A 63-residue minibinder against a bacterial thioesterase domain

Target, a thioesterase domain-containing protein from Bacteria (possibly one domain of a longer chain): MMSLEDIIAEYLKHPMHHNLNMNVELGKNSATITMTIHDSVINLVGILHGAIYFKLIDDACFFAALSARESSFVATSNMTIHYLKPASKGVLIAHAKMITKQGRKYLCECEIKDEEGTIYTYGSGSFIEPKKSYDYQARFKQEPI
Starting binder: VEARFRDPLLGLDEVVTTTRVSDDHVRIRLDVHDRDTDRRYEIFIDIRRRNGIIRATMRFRDV

Modelled complex:
Amino acid sequence: MMSLEDIIAEYLKHPMHHNLNMNVELGKNSATITMTIHDSVINLVGILHGAIYFKLIDDACFFAALSARESSFVATSNMTIHYLKPASKGVLIAHAKMITKQGRKYLCECEIKDEEGTIYTYGSGSFIEPKKSYDYQARFKQEPI
Amino acid sequence: VEARFRDPLLGLDEVVTTTRVSDDHVRIRLDVHDRDTDRRYEIFIDIRRRNGIIRATMRFRDV
């Protein structure tokens, strides 16, 4: 079973993150992801794509749930997101908390702020530890050439 | 430890070097060649565990 460190390593190695200067911090029942806005995540009108806000919140909540227990995987069941302020540059900080766990269900919330504390997006939702086991795939495990 | 990866979909050649700096610190370097644009860049990832907190940082360097 992959450690939390190994899961974070595979997450950060993913090519979609290469130019975003991502940082990940896992605490007890919590996770913080920072991302630097790059032109690749900007929509047609020059602001951060709404899907990227969702990605940050979903990823942060996922890690918060993993940090709370020995869960190897949780799947998003639902998420409600409030887009409060557009962003076009700078660093975004997604801070998620796992609020409670009831059986296989995890309740999480996350807010996205900038470095000055201005709130850009808030979300809350639930995650389910599925009965079927899923294995993480290591992208970079291969024999030397 | 060094590993090589060719991404057939994204057109990337990657050399991944993993170094265990200490029991609580792993460093990962990616040397990337984008075959489609012929550009090269480097990614540095440091993962540390201290006092129960895991902190991972990543930075990008265009070559």
């Amino acid at each position: 079973m992959m450690s939390l460190e190994d899961i974070i390593a595979e997450y950060l190695k993913h090519p979609m993150h290469h130019n975003l200067n991502m940082n990940v911090e896992l605490g007890k029942n919590s996770a913080t992801i920072t991302m630097t806005i790059h032109d690749s995540v900007i929509n047609l009108v020059g602001i951060l794509h709404g899907a990227i806000y969702f990605k940050l919140i979903d990823d942060a909540c996922f890690f918060a749930a993993l940090s709370a227990r020995e869960s190897s995987f949780v799947a998003t069941s639902n998420m409600t997101i409030h887009y409060l302020k557009p962003a076009s540059k700078g660093v975004l900080i997604a801070h998620a908390k796992m609020i409670t766990k009831q059986g296989r269900k995890y309740l999480c919330e996350c807010e996205i702020k900038d470095e000055e504390g201005t709130i850009y997006t808030y979300g809350s939702g639930s995650f389910i530890e599925p009965k079927k086991s899923y294995d993480y795939q290591a992208r970079f495990k291969q024999e030397p050439i | 430890v060094e590993a090589r990866f060719r991404d057939p979909l994204l057109g990337l050649d990657e050399v991944v070097t993993t170094t265990r700096v200490s029991d609580d610190h792993v460093r990962i370097r990616l040397d990337v060649h984008d075959r489609d644009t012929d550009r090269r860049y480097e990614i540095f990832i440091d993962i540390r565990r201290r006092n129960g907190i895991i902190r991972a940082t990543m930075r990008f360097r265009d070559v």

Thioesterases are enzymes that cut thioester bonds. The binder sits on a patch of the target made of helical residues from Leu4 to His18, the loop from Asn19 to Met22, the strand from Asn23 to Leu26, and Arg139 in a distant loop. The binder's fourth strand lies along the target's strand: its Ile54, Ala56 and Met58 form backbone-to-backbone hydrogen bonds with the target's Leu26, Val24 and Met22. The binder's third strand faces the helices. There Ile45 and Ile47 bring greasy side chains to the target's Leu12, Lys13, Glu5 and Ala9, Tyr41 hydrogen-bonds to His18, and Arg49 forms a salt bridge with Glu5. Near the edge, binder residues Asp7 and Glu14 both pair with the target's Arg139.

Every structure, gain, loss and tie described here is a computer prediction, not a measurement. Whether any of these designs really binds is unknown. Each mutant is compared with the reference, the best-ranked design up to that point, which at first is the starting binder.

The first mutant has tryptophan in place of Ile47, a third-strand residue that rests against the target's Glu5 and Ala9. It ranks worse, and the starting binder stays the reference. The predicted placement changes: Trp47 now lies against a different set of target residues, Thr80, Ile81, His82, Tyr122, Gly123 and Ser124, with a hydrogen bond to Ser124. Tryptophan is much larger than isoleucine, so it may simply not fit the original spot.

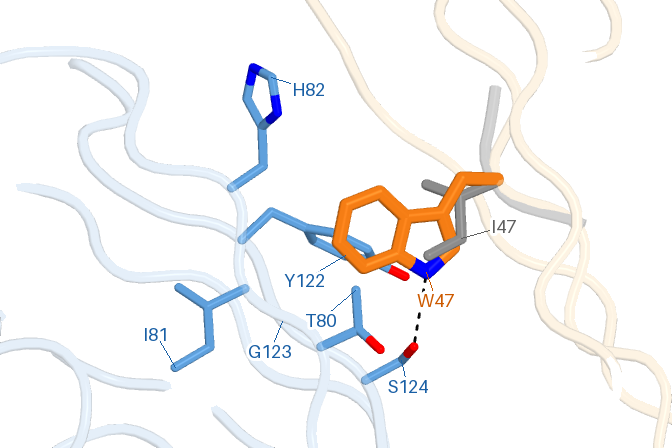
Tryptophan in place of Ile47, with the old binder laid onto the new pose (old side chain gray, new one orange, target blue), near the target's Thr80, Ile81, His82, Tyr122, Gly123 and Ser124. Dashes in these pictures mark polar contacts in a single prediction; the discussion ignores those that don't recur across predictions.

The next mutant carries three mutations: arginine in place of Tyr41, which bonds to the target's His18; proline in place of Ile47; and valine in place of Ile54, which touches the target's Leu4 and Glu5 and pairs with Leu26 through its backbone. The calculation strongly disfavors it, and the reference is unchanged. The model settles on no reliable placement, so there are no new contacts to read. Proline fits poorly inside a strand, which may contribute, but the three mutations are not separated.

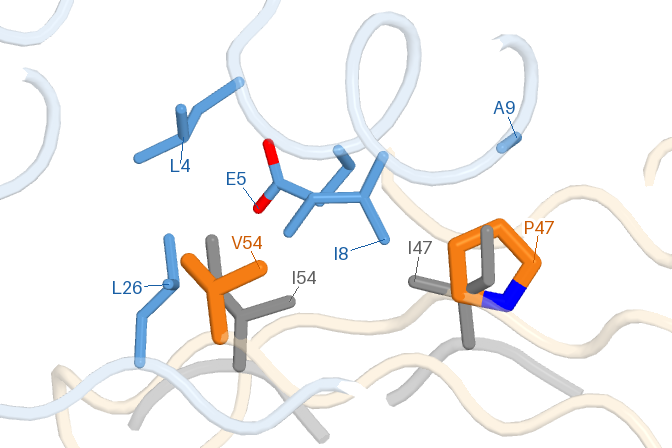
Valine in place of Ile54 and proline in place of Ile47, with the target's Leu4, Glu5, Ile8, Ala9 and Leu26.

Two fourth-strand mutations come next: histidine in place of Ala56, whose backbone pairs with the target's Val24, and asparagine in place of Thr57, which rests on the target's Asn23. This mutant scores far below the reference, which is kept. Again the prediction gives no trustworthy interface. Histidine is bulkier than alanine and may crowd the place where the two strands meet, though the asparagine could equally be at fault.

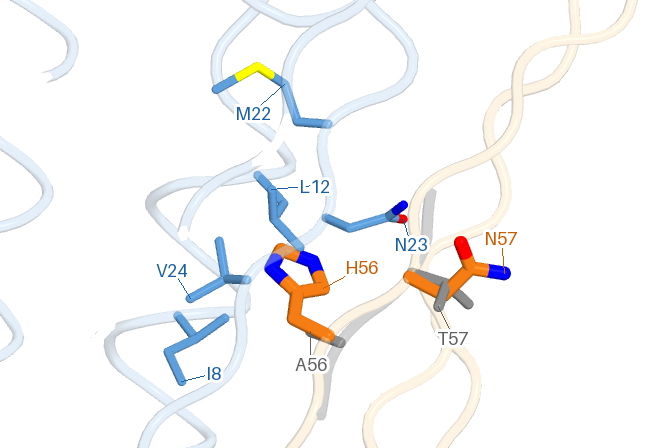
Histidine in place of Ala56 and asparagine in place of Thr57, laid onto the earlier design's pose, with the target's Ile8, Leu12, Met22, Asn23 and Val24.

Another triple mutant puts glycine in place of Ala3, which has no steady contact with the target, methionine in place of Phe5, which lies against the target's Gln142, and glutamine in place of Arg49, the partner of the target's Glu5. It is expected to reduce affinity greatly, so nothing is carried forward. No dependable pose emerges. Glutamine has no charge to offer Glu5, a plausible part of the loss, but the mutant does not isolate it.

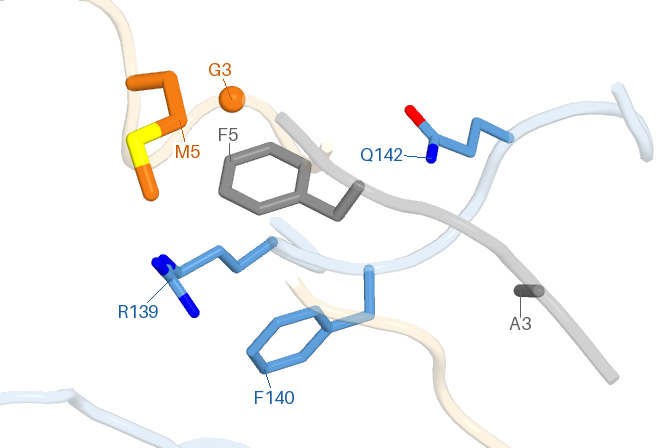
Methionine in place of Phe5 and glycine in place of Ala3, laid onto the earlier design's pose, with the target's Arg139, Phe140 and Gln142.

The following mutant has lysine in place of Leu10, a loop residue against the target's Pro15, and aspartate in place of Phe44, a third-strand residue without steady target contact. It outperforms the reference in silico and becomes the new reference. Lys10 still lies against Pro15, and Asp44 touches nothing on the target. The backbone hydrogen bond from the binder's Met58 to the target's Asn23 disappears, so the contacts do not explain the gain. One possibility is that charged side chains suit these positions better in water than greasy ones.

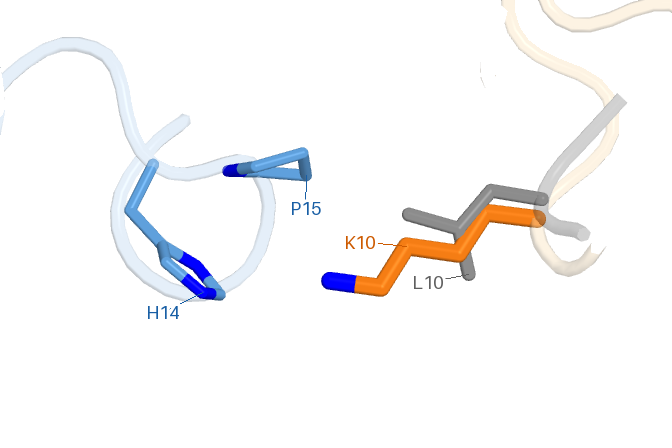
Lysine in place of Leu10, with the target's His14 and Pro15.

On this reference, one mutant combines phenylalanine in place of Leu30, which touches the target's Lys13, alanine in place of Ile43, which touches His18, and phenylalanine in place of Ala56, the backbone partner of Val24. It ranks far worse, and the reference stands. The interface cannot be modelled with any confidence. Phenylalanine at 56 is a large step up in size from alanine and may crowd the strand pairing, but the other two mutations remain possible causes.

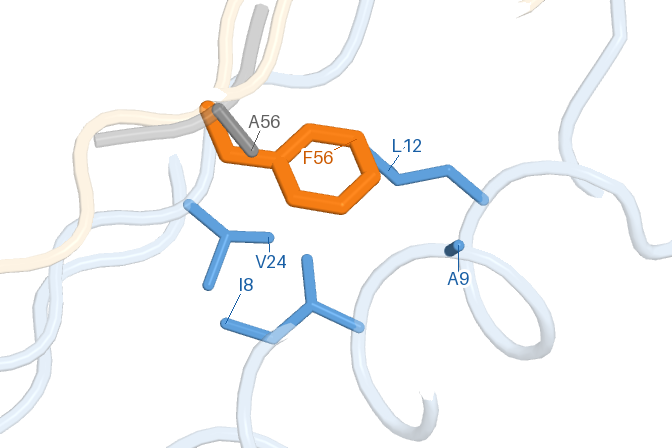
Phenylalanine in place of Ala56, laid onto the earlier design's pose, with the target's Ile8, Ala9, Leu12 and Val24.

A single mutation puts glutamate in place of Ala3, in the loop near the binder's start, where alanine has no lasting target contact. The prediction is a tie, and the reference is kept. Glu3 does gain a salt bridge with the target's Lys141. A charge pair at the rim, open to water, may add little.

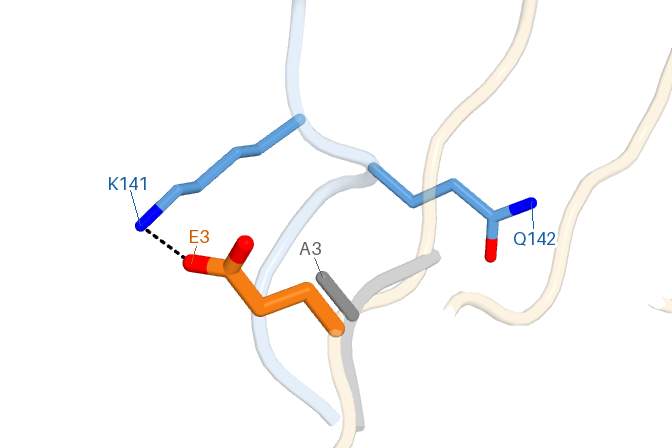
Glutamate in place of Ala3, with the target's Lys141 and Gln142.

Serine in place of the same Ala3 is then combined with proline in place of Thr57, the fourth-strand residue resting on the target's Asn23. The mutant falls far below the reference, which does not change. The model finds no pose it can support. Proline cannot give the backbone hydrogen bond that other residues can, so it may disturb the strand, although the serine is not ruled out.

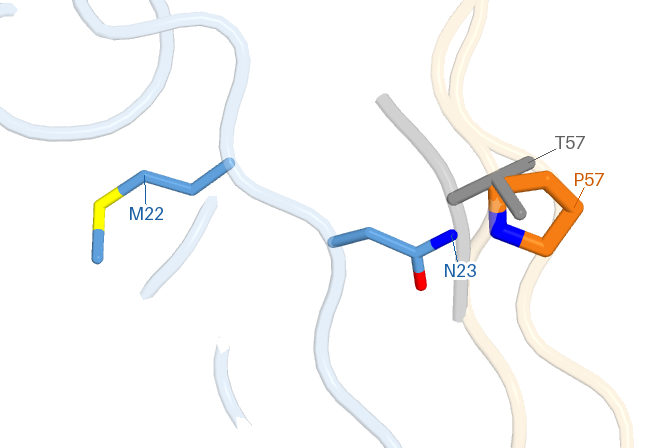
Proline in place of Thr57, with the target's Met22 and Asn23.

Valine in place of Ala56 is paired with methionine in place of Phe60, which lies against the target's His18 and Asn19 and hydrogen-bonds to Asn21 through its backbone. This mutant is heavily disfavored by the calculation, and the reference holds. Val56 keeps its backbone bond to Val24 and adds contacts with the target's Ile8 and Leu12, while Met60 keeps His18 and Asn19 but loses the bond to Asn21. Elsewhere, the binder's Arg39 gains a hydrogen bond to Asn19, and Ile45 lets go of Leu12. These changes look too modest to account for so large a drop.

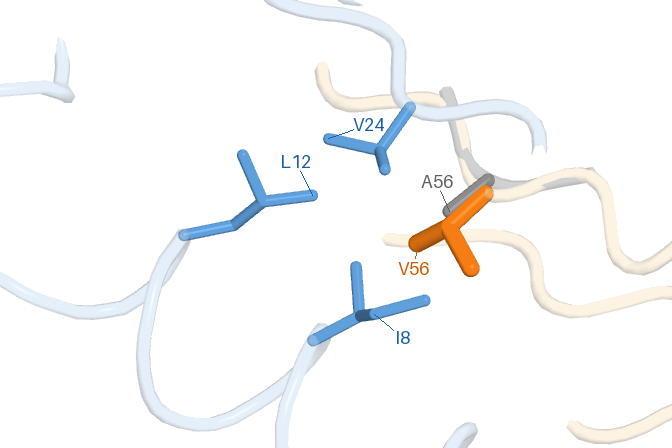
Valine in place of Ala56, with the target's Ile8, Leu12 and Val24.

The next mutant has isoleucine in place of Glu14, the first-strand partner of the target's Arg139; valine in place of Ile43, which touches His18; and arginine in place of Phe60. It scores above the reference and replaces it. Ile14 now lies against the target's Phe140, Val43 stays on His18, and Arg60 keeps His18 while hydrogen-bonding to Asn19. Lys10 loses its contact with Pro15. A long, polar arginine may suit the polar Asn19, but the three mutations arrive together and share the credit.

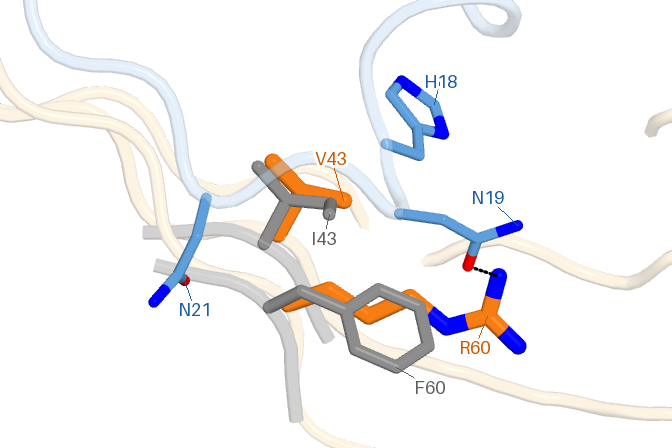
Arginine in place of Phe60 and valine in place of Ile43, with the target's His18, Asn19 and Asn21.

One mutation of this reference restores isoleucine in place of Val43, which touches the target's His18. The two designs rank about level, and the reference with valine is retained. Ile43 also rests on His18; Arg60 gains a backbone hydrogen bond to Asn21, while Met58 loses its contact with His18. Valine and isoleucine are both greasy and close in size, which fits the tie.

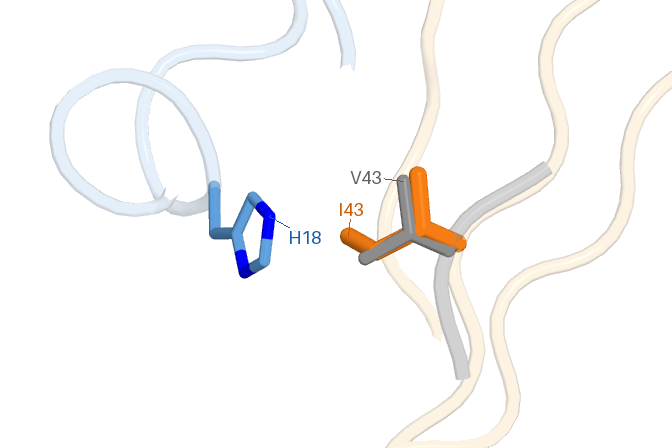
Isoleucine in place of Val43, with the target's His18.

Tyrosine in place of Phe5, which now lies against the target's Phe140 and Glu143, is combined with phenylalanine in place of Ile47, still resting on Glu5 and Ala9. The pair is expected to reduce affinity greatly, and neither mutation is carried forward. The binder shifts: Tyr5 reaches the target's Met16 and Lys55, with a hydrogen bond to Lys55, while Phe47 only grazes Gly50. Binder residues Ile28, Ile54 and Met58 lose contacts with Lys13, Ile8 and His18. The larger ring at 47 may not fit beside Glu5 and Ala9, though this pair alone cannot show which mutation matters.

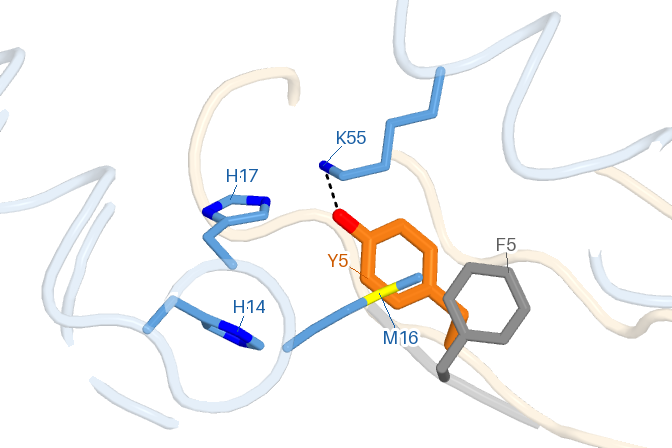
Tyrosine in place of Phe5, with the old binder laid onto the new pose, near the target's His14, Met16, His17 and Lys55.

Glutamine in place of Arg55 tests a single fourth-strand residue, one that lies against the target's Glu25 and forms a salt bridge with it. The mutant ranks worse, so Arg55 stays in the reference. Gln55 still touches Glu25 and hydrogen-bonds to it, but it carries no charge. The lost attraction between opposite charges is the likely cause.

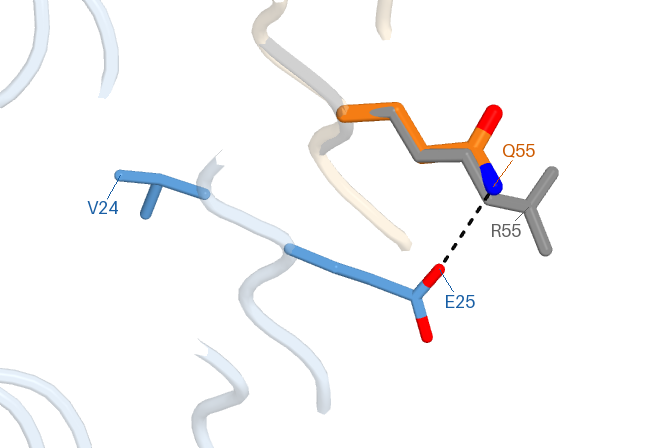
Glutamine in place of Arg55, with the target's Val24 and Glu25.

Next, glutamine in place of Arg59, which just brushes the target's Asn21, joins glutamate in place of Arg60, which touches His18 and hydrogen-bonds to Asn19. The calculation disfavors the combination, and the reference is unchanged. Gln59 still only skims Asn21. Glu60 touches His18 and Asn19 and bonds to Asn21 through its backbone, but the earlier hydrogen bond to Asn19 is gone. Binder residues Arg6, Asp7 and Leu30 gain contacts with Glu143, Phe140 and His18, so counting contacts would not predict this result. Losing positive charge at the end of the strand may matter.

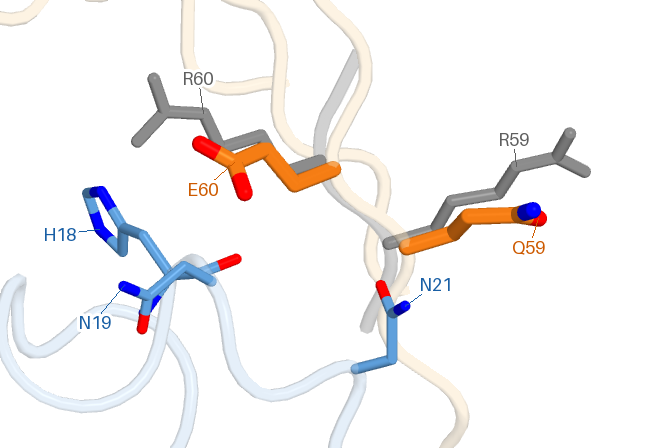
Glutamate in place of Arg60 and glutamine in place of Arg59, with the target's His18, Asn19 and Asn21.

Another double mutant has tyrosine in place of Ile45, which touches the target's Leu12 and Lys13, and leucine in place of Met58, which reaches Leu12, His17, His18 and Met22 and pairs with Met22 through its backbone. It underperforms the reference by a wide margin in silico and is dropped. The placement shifts. Tyr45 keeps only Leu12; Leu58 touches Asn21 and makes a backbone hydrogen bond to Asn23 instead. Binder residues Phe5, Ile14 and Val16 pick up Pro15, His18 and Lys13, while Leu12, Leu30 and Tyr41 lose Pro15, Lys13 and the bond to His18. Tyrosine is bulkier and more polar than isoleucine, which may help push the binder out of place, but the leucine may do so too.

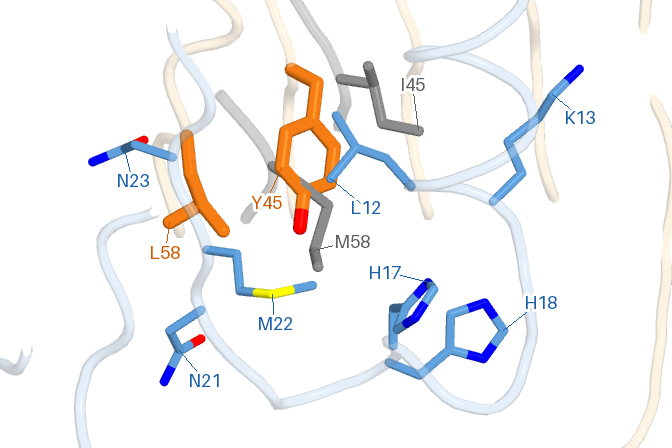
Leucine in place of Met58 and tyrosine in place of Ile45, with the target's Leu12, Lys13, His17, His18, Asn21, Met22 and Asn23.

A triple mutant brings phenylalanine in place of Asp7, which skims the target's Pro15 and Arg139, tryptophan in place of Leu12, which rests on Pro15, and methionine in place of Arg60. It ranks below the reference, which stays. Phe7 lies against Phe140, Trp12 keeps Pro15, and Met60 keeps His18 and touches Asn19 without the hydrogen bond. Binder residues Arg39 and Arg59 gain hydrogen bonds to Asn19 and to the backbone of Met22, while Thr57 leaves Asn23. Methionine cannot replace arginine's charge, a possible factor among three.

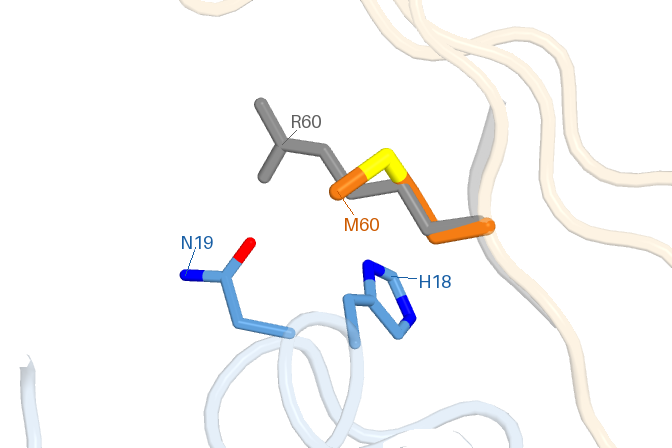
Methionine in place of Arg60, with the target's His18 and Asn19.

Tyrosine in place of Phe5 now appears alone, at the loop position facing the target's Phe140 and Glu143. It scores level with the reference, which is kept. Tyr5 touches Arg139, Phe140 and Lys141, and Arg60 gains a backbone hydrogen bond to Asn21. Both side chains are aromatic, which fits the tie. In the earlier pair, then, the heavy loss probably comes from phenylalanine at 47, or from the two together.

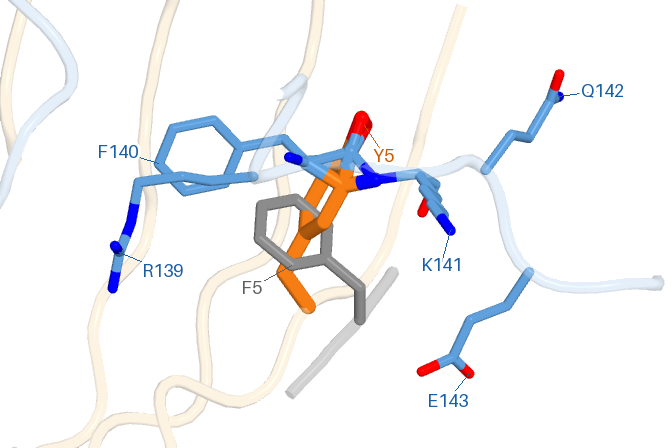
Tyrosine in place of Phe5, with the target's Arg139, Phe140, Lys141, Gln142 and Glu143.

Glutamate in place of Val16 changes a first-strand residue that only skims the target's Lys13 and Phe140. This mutant is expected to enhance affinity and becomes the reference. Glu16 lies against Lys13 and forms a salt bridge with it. As the only mutation, it earns the credit, and opposite charges meeting are the likely reason.

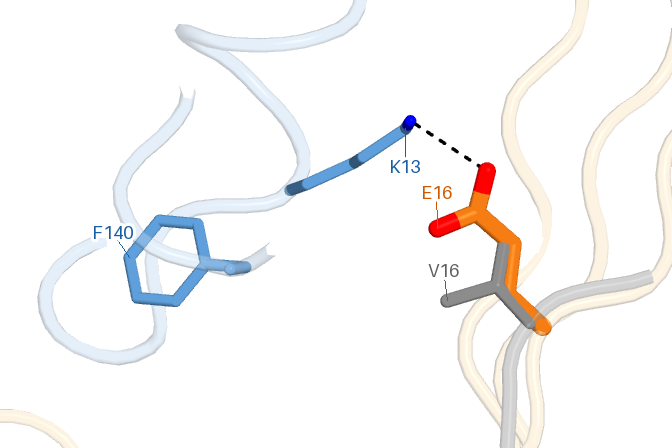
Glutamate in place of Val16, with the target's Lys13 and Phe140.

The last mutant puts threonine in place of Gly52, a loop residue that just brushes the target's Leu26, and glutamine in place of Arg60, which touches His18 and bonds to Asn19 and, through its backbone, to Asn21. It ranks far worse and is not adopted. No reliable interface is predicted. Glycine is the most flexible residue, so the loop may need it, but losing Arg60's charge is an equally open explanation.

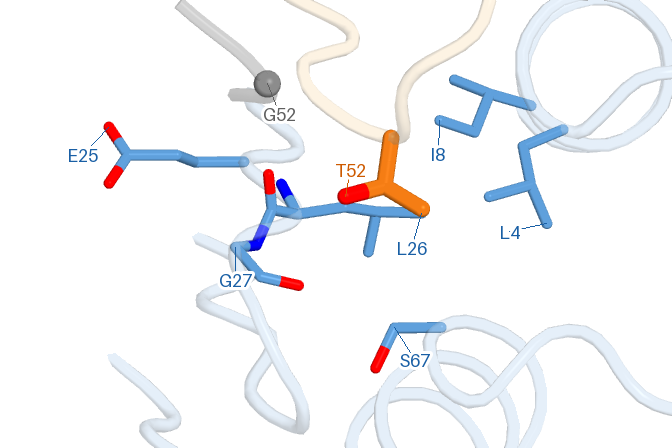
Threonine in place of Gly52, laid onto the earlier design's pose, with the target's Leu4, Ile8, Glu25, Leu26, Gly27 and Ser67.

The overall best is therefore the reference carrying Lys10, Ile14, Glu16, Val43, Asp44 and Arg60, which is predicted to be far better than the starting binder, with a confidently modelled interface.
Final binder: VEARFRDPLKGLDIVETTTRVSDDHVRIRLDVHDRDTDRRYEVDIDIRRRNGIIRATMRRRDV

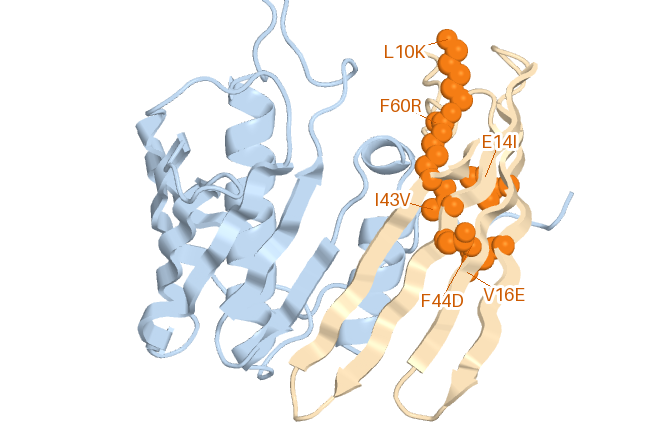
The whole final complex, target pale blue and binder pale orange, with the side chains that differ from the start as orange spheres.

What the predictions favor is a binder whose fourth strand pairs with the target's strand from Met22 to Leu26 while its third strand covers the helices. At 56, alanine is the safe choice: histidine, phenylalanine and valine all appear in mutants that fall far behind, though never alone. Position 47, beside Glu5 and Ala9, favors isoleucine. Tryptophan alone ranks worse, and phenylalanine and proline occur only in heavily losing combinations. Greasy side chains also serve at 43, where valine and isoleucine are equivalent, and at 45 and 58, where the only alternatives tried fail together.

Charge should answer charge. The clearest evidence is Arg55 facing the target's Glu25 and Glu16 facing Lys13, each tested by a single mutation. Arg49 facing Glu5 fits the same pattern, with less certainty. Arginine at 60, near His18, Asn19 and Asn21, belongs to a winning combination, and the mutants that replace it with glutamate, methionine or glutamine all rank lower, always with other mutations present. Yet a new salt bridge is no guarantee, as glutamate at 3 shows, and giving up Glu14's bridge to Arg139 is compatible with a better rank.

The things to avoid are proline in the paired strands, bulk at 47 and probably at 56, and the loss of charge at 55. The loop at 5 accepts phenylalanine or tyrosine, so it offers freedom rather than gain.